We start with a helical minibinder of 71 residues, placed against N-acetylglutamate synthase.

The target sequence is: MSIYDGKTFRSASNTANGEVGSETLFHYHQDGNIVWAEYSGGSIVRGTLIAVVTGEDNSLDMRYHHVNVEGELMTGRCKSRPEVLEDGRLRMHETWKWTSGDESEGESIIEQVKKEE

The starting design is: SERAVKEAEDELDELEQQLLILIAQLKRKAEANGGKPDLKTLARINAQKAKIEKQKAILAAAEQQYQLENQ

Computed backbone of the complex, before any changes:
């Protein structure tokens, strides 16, 4: 119901045509089946995403948009699938497509940032 | 207290959601590996089930304490 709420993710990999990189942080929120996040860092000045939970495994169907450091407004869609790592953190396997610009596709991985307990 | 029950319920829910993710991982790995189940993932599922049982006991204790406080 709220496995994403309050979690911070960092990019672990992205294909070369993506703009999210290792300095980008995502702050996730959740209310029932609705998930949203703010993201920034690296090439991204300010970004937001919204998603719905689409499966029992907490997979997500997302729409995102951001302004990059060149001042361009970028938009896209993403499907995101969770994995639980051995230490309990989430890793998200993402397949995305730009809905702006050249409308190219890519893949990325983001991982929950380890919290100091 | 009411807060303690909610915190225990939230933790139980998270553990159960993690179990569903692990079961999906098992299925995906088997499909990618010729139908062979990944034994490490199976062991993780069993460990997760044990965590869930422990959390159910924590929730039951919190519920009992709440009932005593409100009789």
């Amino acid at each position: 119901m709220s496995i994403y709420d309050g979690k911070t993710f960092r990019s672990a990999s992205n294909t070369a045509n993506g703009e999210v990189g290792s300095e980008t942080l995502f702050h996730y929120h959740q209310d029932g089946n609705i998930v949203w996040a703010e993201y920034s860092g690296g090439s991204i000045v300010r970004g937001t995403l919204i998603a719905v939970v689409t499966g029992e495994d907490n997979s997500l169907d997302m729409r995102y948009h951001h302004v990059n450091v060149e001042g361009e407004l970028m938009t896209g869609r993403c499907k995101s699938r969770p994995e639980v790592l051995e230490d309990g953190r989430l890793r998200m396997h993402e397949t995305w497509k730009w809905t702006s610009g050249d409308e190219s596709e890519g893949e990325s991985i983001i991982e929950q940032v380890k919290k100091e307990e | 207290s009411e807060r303690a029950v909610k915190e225990a319920e939230d933790e139980l829910d998270e553990l159960e959601q993690q179990l569903l993710i692990l079961i999906a991982q098992l299925k995906r790995k088997a499909e990618a590996n010729g139908g062979k189940p990944d034994l490490k993932t199976l062991a993780r599922i069993n460990a997760q089930k044990a965590k869930i049982e422990k959390q159910k006991a924590i929730l039951a204790a919190a519920e009992q304490q709440y009932q005593l406080e409100n009789q």

Every structure and outcome here is computed rather than measured, so real binding may differ.

Helix 1 of the binder supplies most of the interface. Its E14 forms a salt bridge with target K7, and its Q17 rests on target I3 while hydrogen bonding to N58. Further along, binder Q18, I21, Q25 and R28 follow the target strand from R81 to V84, and binder I21 and A24 meet the target's loop residue D57. From helix 2, K40 pairs with target E86, and R44 hydrogen bonds to the backbone of target V84 and L85. We compare each design with the best so far, the incumbent.

## Design 1: Q17M and R44V

We begin with Q17M and R44V, and the calculation disfavors the pair. Methionine at 17 lies against target M1 and I3 but gives up the hydrogen bond to N58. Valine at 44 loses arginine's backbone hydrogen bonds and only grazes target E86. Either polar loss could be responsible, and we keep the start.

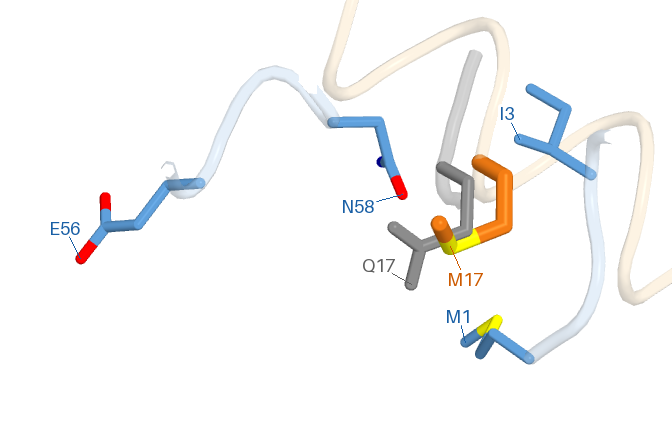
Q17M is shown near target M1, I3 and N58, with the old side chain gray, the new one orange and target residues blue. The close-ups each come from a single predicted structure, whose polar contacts are dashed; only those that persist from model to model count as bonds in the text.

## Design 2: L22M

With L22M, predicted affinity stays about the same. The leucine on helix 1 hardly reaches target V84, whereas the longer, flexible methionine settles against it. That added contact brings no clear benefit, so leucine stays.

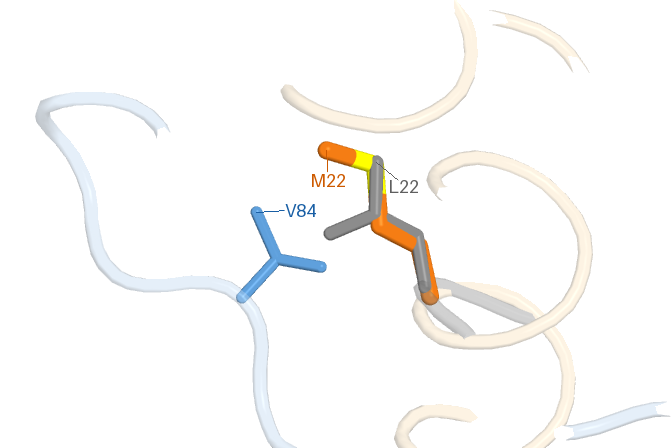
Binder mutation L22M is shown beside target V84.

## Design 3: R28D and R44E

R28D and R44E together make the binder far less likely to bind, by the model. The original R28 leans on target R81 despite their shared positive charge, and R44 donates hydrogen bonds to the target backbone. The variant has no reliable placement, so we can only infer a cause: glutamate at 44 cannot donate those bonds and may repel target E86. Neither mutation is kept.

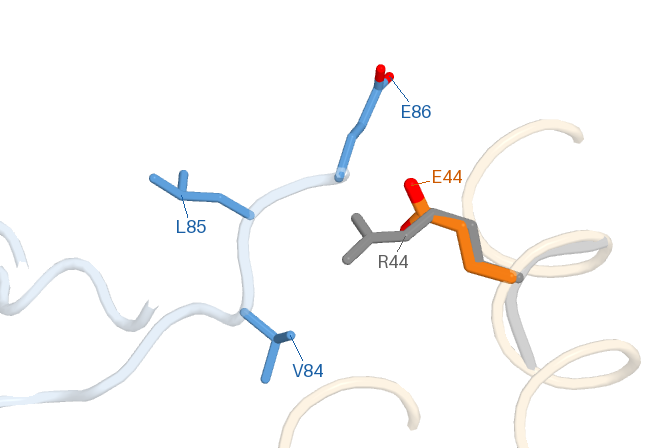
R44E is laid onto the earlier design's pose, beside target V84, L85 and E86.

## Design 4: Q17E and I21F

Next come Q17E and I21F, and predicted affinity decreases sharply. In the incumbent, Q17 bonds to target N58, and I21 nestles among target D57, P82, E83 and V84. The model cannot settle on a position for the variant. A phenyl ring may be too bulky here, or the new charge may sit badly near the target's acidic loop.

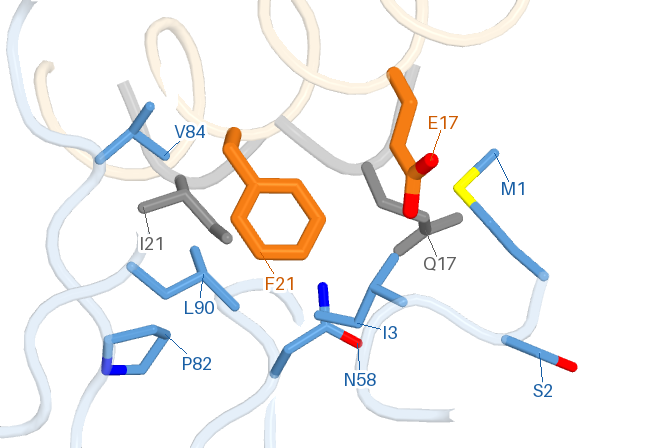
I21F and Q17E are shown with target residues including I3, N58, P82 and V84.

## Design 5: D13I and E14P

The predicted effect of D13I with E14P is strongly negative. Binder D13 only brushes target M1 and S2, but E14 holds the salt bridge to target K7. Proline removes that charge and tends to disrupt a helix. This is a plausible cause, though with paired mutations and no dependable complex we cannot confirm it.

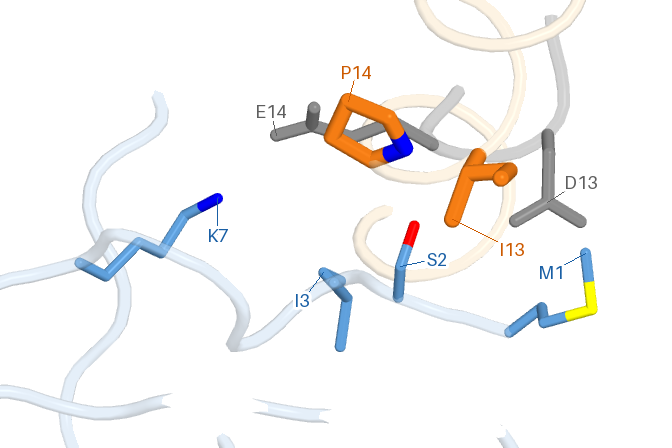
D13I and E14P are overlaid on the earlier design's pose, near target M1, S2, I3 and K7.

## Design 6: Q18N and L20Y

Combining Q18N with L20Y decreases predicted affinity. Asparagine at 18 still touches target V84, and tyrosine at 20, like the leucine before it, merely skims the target loop around E56. Binder D13 even gains contact with target M1. The contacts do not explain the decline, and the start remains the incumbent.

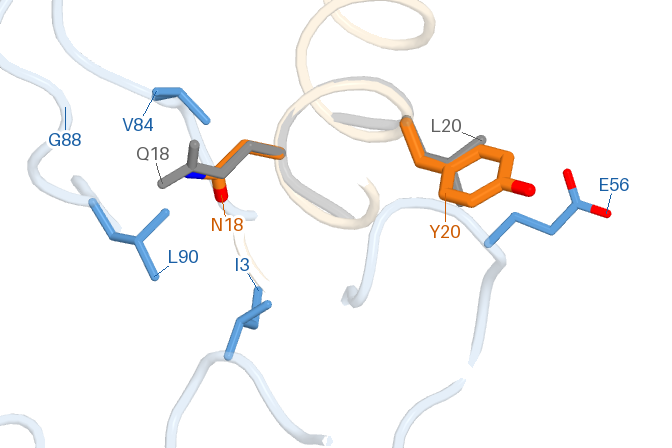
Q18N and L20Y are shown with target residues including I3, E56 and V84.

## Design 7: I21V

The single mutation I21V is favored by the calculation. Valine, one carbon smaller, keeps isoleucine's contacts with target P82, E83 and V84 and lets go of D57. Perhaps a compact hydrophobic group fits the strand without crowding that charged loop residue. This design becomes the incumbent, and we carry V21 forward.

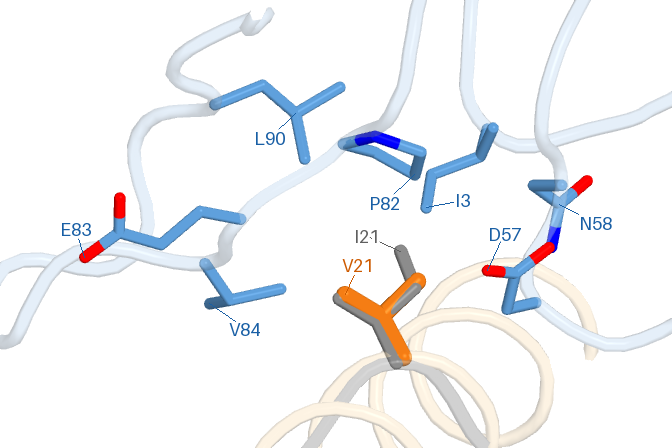
I21V is shown among target residues including D57, P82, E83 and V84.

## Design 8: D10N and R44K

Adding D10N and R44K leaves the binder less likely to bind, by the model. Position 10 loses its contact with target M1. Lysine at 44 preserves the charge but loses the backbone hydrogen bonds, and scarcely meets target V84, L85 and E86. Positive charge alone may be insufficient there, although D10N could share the blame. We keep neither.

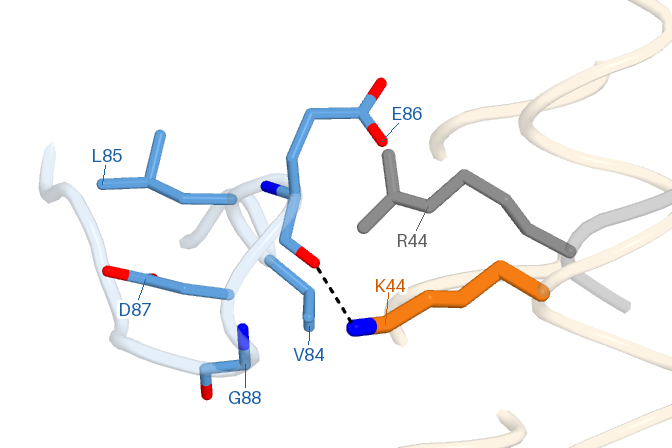
R44K is shown alongside the target stretch from V84 to G88.

## Design 9: Q25M and R44M

With Q25M and R44M, predicted affinity increases. Both positions trade hydrogen bonds to the target backbone for close packing: M25 lies against target E83 and V84, and M44 along target V84, L85 and E86. Binder L22 also closes on target V84. Better burial of that valine may be the reason, but this comparison alone cannot divide the credit. Both methionines enter the incumbent.

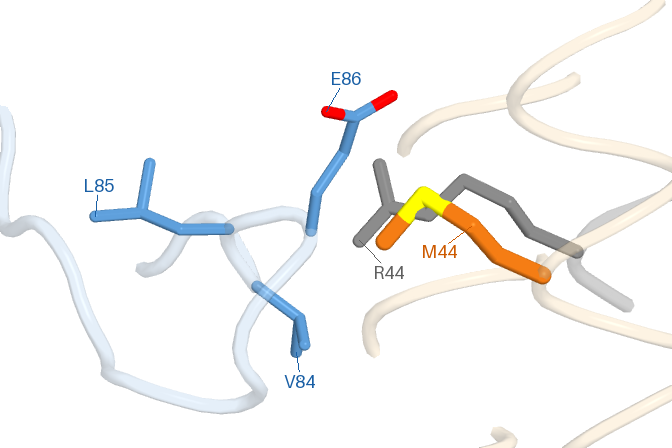
R44M is shown next to target V84, L85 and E86.

## Design 10: E14Y and M44I

E14Y with M44I is heavily disfavored by the calculation. In the incumbent, E14 touches target I3 and pairs with K7, while M44 stretches along target V84 to E86. No trustworthy arrangement emerges for the variant. Tyrosine cannot supply the salt bridge, and branched isoleucine may lack methionine's reach, so either could matter.

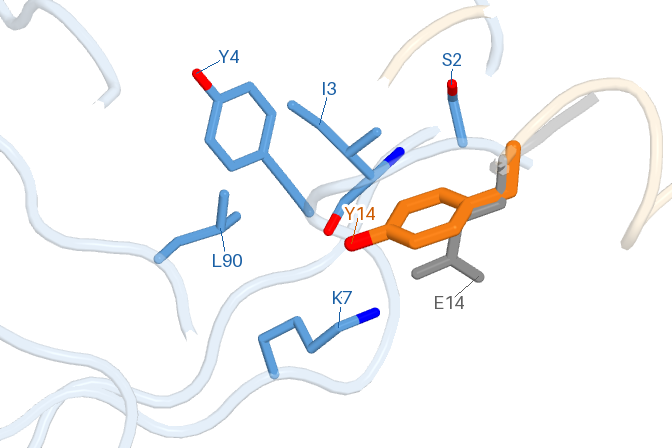
E14Y is placed on the earlier design's pose, near target residues including I3, Y4 and K7.

## Design 11: M25Q

M25Q restores the original glutamine, and the predicted effect is neutral. The side chain still rests on target E83 and exchanges packing against V84 for a hydrogen bond to its backbone. Since either residue serves about equally, the gain in design 9 probably comes from R44M. The incumbent keeps M25.

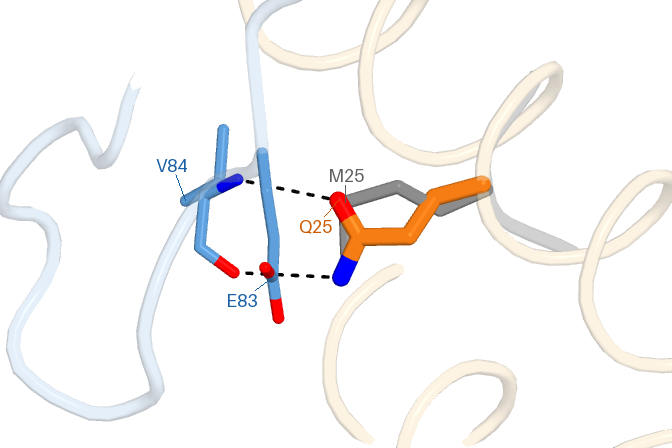
M25Q is shown beside target E83 and V84.

## Design 12: L22F

When we make L22F, predicted affinity decreases steeply. The incumbent's leucine sits directly against target V84, and with phenylalanine the model finds no convincing way to seat the binder. Methionine is tolerated here in the starting background, which suggests that the difficulty is the width and rigidity of the ring. We retain leucine.

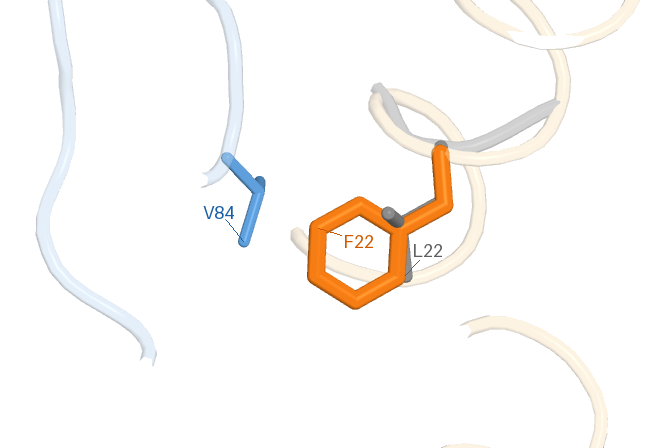
L22F is superimposed on the earlier design's pose, next to target V84.

## Design 13: D13E

The calculation neither favors nor disfavors D13E. The incumbent's aspartate hydrogen bonds to target S2, while the longer glutamate makes only glancing contact with target M1 and S2. That bond, near the end of the target chain, seems to contribute little. D13 stays.

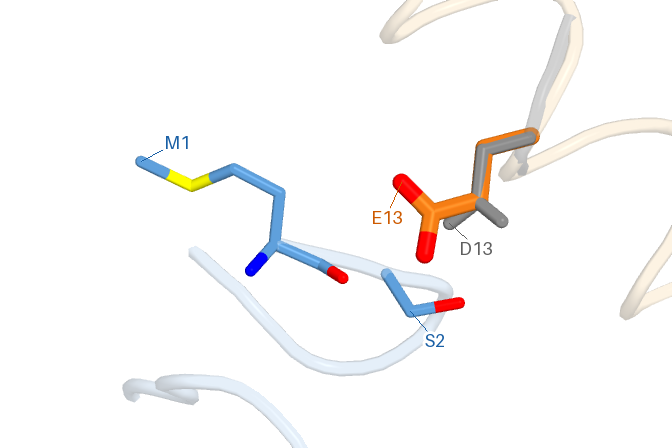
D13E is shown near target M1 and S2.

## Design 14: L39E

After L39E, the binder is about as likely to bind as before, by the model. Neither leucine nor glutamate at this helix 2 position makes lasting contact with the target, which probably explains why a new charge matters so little. The incumbent is unchanged.

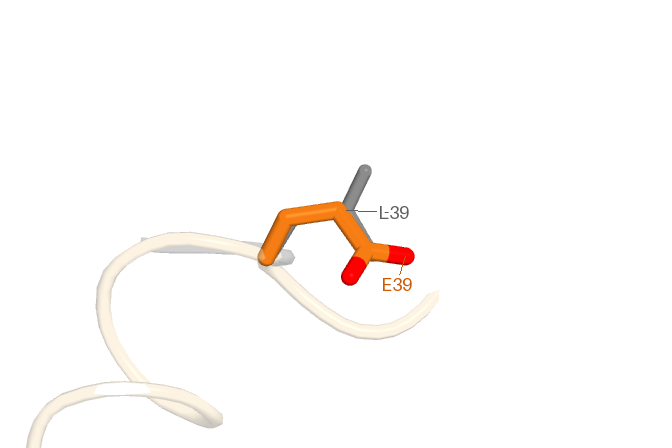
L39E is shown with no target residue close enough to be drawn.

## Design 15: Q18I and M25Q

For Q18I with M25Q, the predicted effect is positive. Glutamine at 18 only skirts target I3, V84 and G88, whereas isoleucine packs against I3 and V84, a natural match for those hydrophobic side chains. Binder Q25 regains its backbone hydrogen bond, and binder K29 forms a salt bridge with target E83, although M44 loses its packing with target V84 and E86.

Because M25Q alone is neutral in this same background, Q18I is the likely source of the gain. Both mutations pass into the new incumbent.

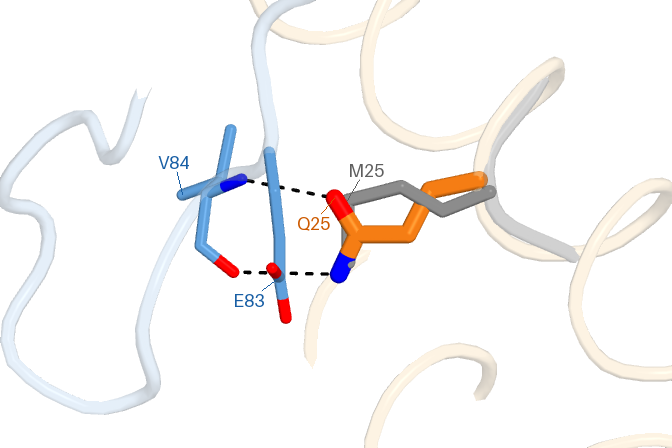
M25Q is shown in this design with target E83 and V84.

## Design 16: A24E and Q25N

A24E and Q25N leave predicted affinity essentially level. Glutamate at 24 maintains alanine's contact with target D57 but brings like charges together. Asparagine at 25 still touches target E83 and bonds to the backbone of P82 as well as V84, while binder M44 returns to target E86. Gains and costs may cancel, or each may be small. Neither mutation is adopted.

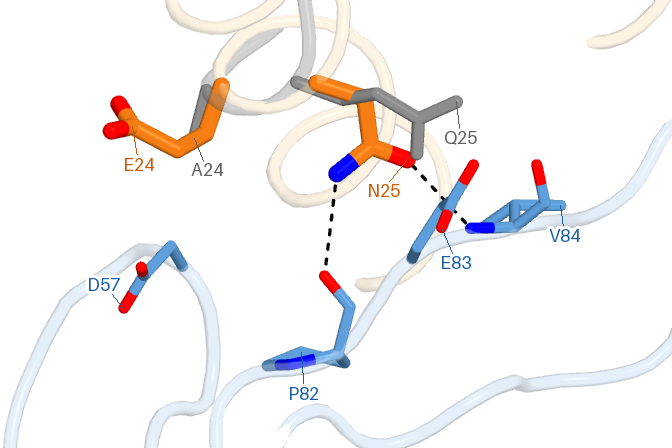
Q25N and A24E are shown with target D57, P82, E83 and V84.

## What this target wants

The best overall is design 15, which carries Q18I, I21V and R44M and is far more likely to bind than the start, by the model.

Its sequence is: SERAVKEAEDELDELEQILLVLIAQLKRKAEANGGKPDLKTLAMINAQKAKIEKQKAILAAAEQQYQLENQ

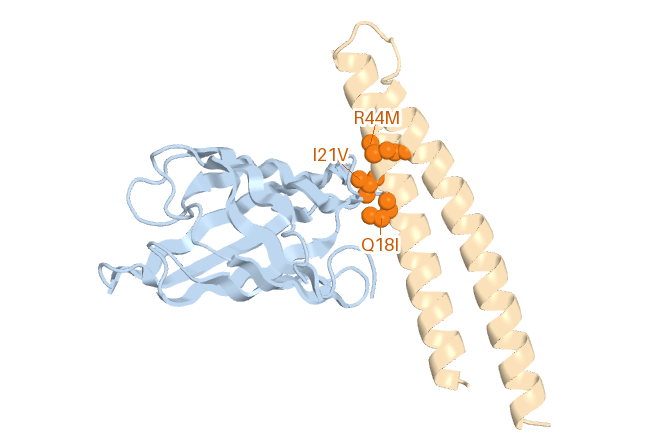
The whole final complex shows the target in pale blue and the binder in pale orange, with side chains that differ from the start as orange spheres.

The model places this interface with confidence. The predictions favor an aliphatic center around target I3, P82 and V84, built from binder isoleucine at 18, a compact valine at 21 and leucine at 22. At binder position 44 they favor methionine, although its contacts fade in the final complex and leave its role uncertain. Position 25 accepts glutamine or methionine, and asparagine at least alongside A24E.

Around that center, the favored design keeps polar partners. Binder E14 pairs with target K7, binder Q17 bonds to target N58, and binder K29 and K40 meet target E83 and E86, respectively. Binder positions 13 and 39 both tolerate glutamate.

The predictions argue against phenylalanine at binder position 22. They also disfavor designs with phenylalanine at 21, proline or tyrosine at 14, methionine or glutamate at 17, or acids at 28 and 44, though these come from paired mutations and cannot be blamed individually. Overall, they favor modestly sized hydrophobic side chains against the target's strand, flanked by matching charges and hydrogen bonds.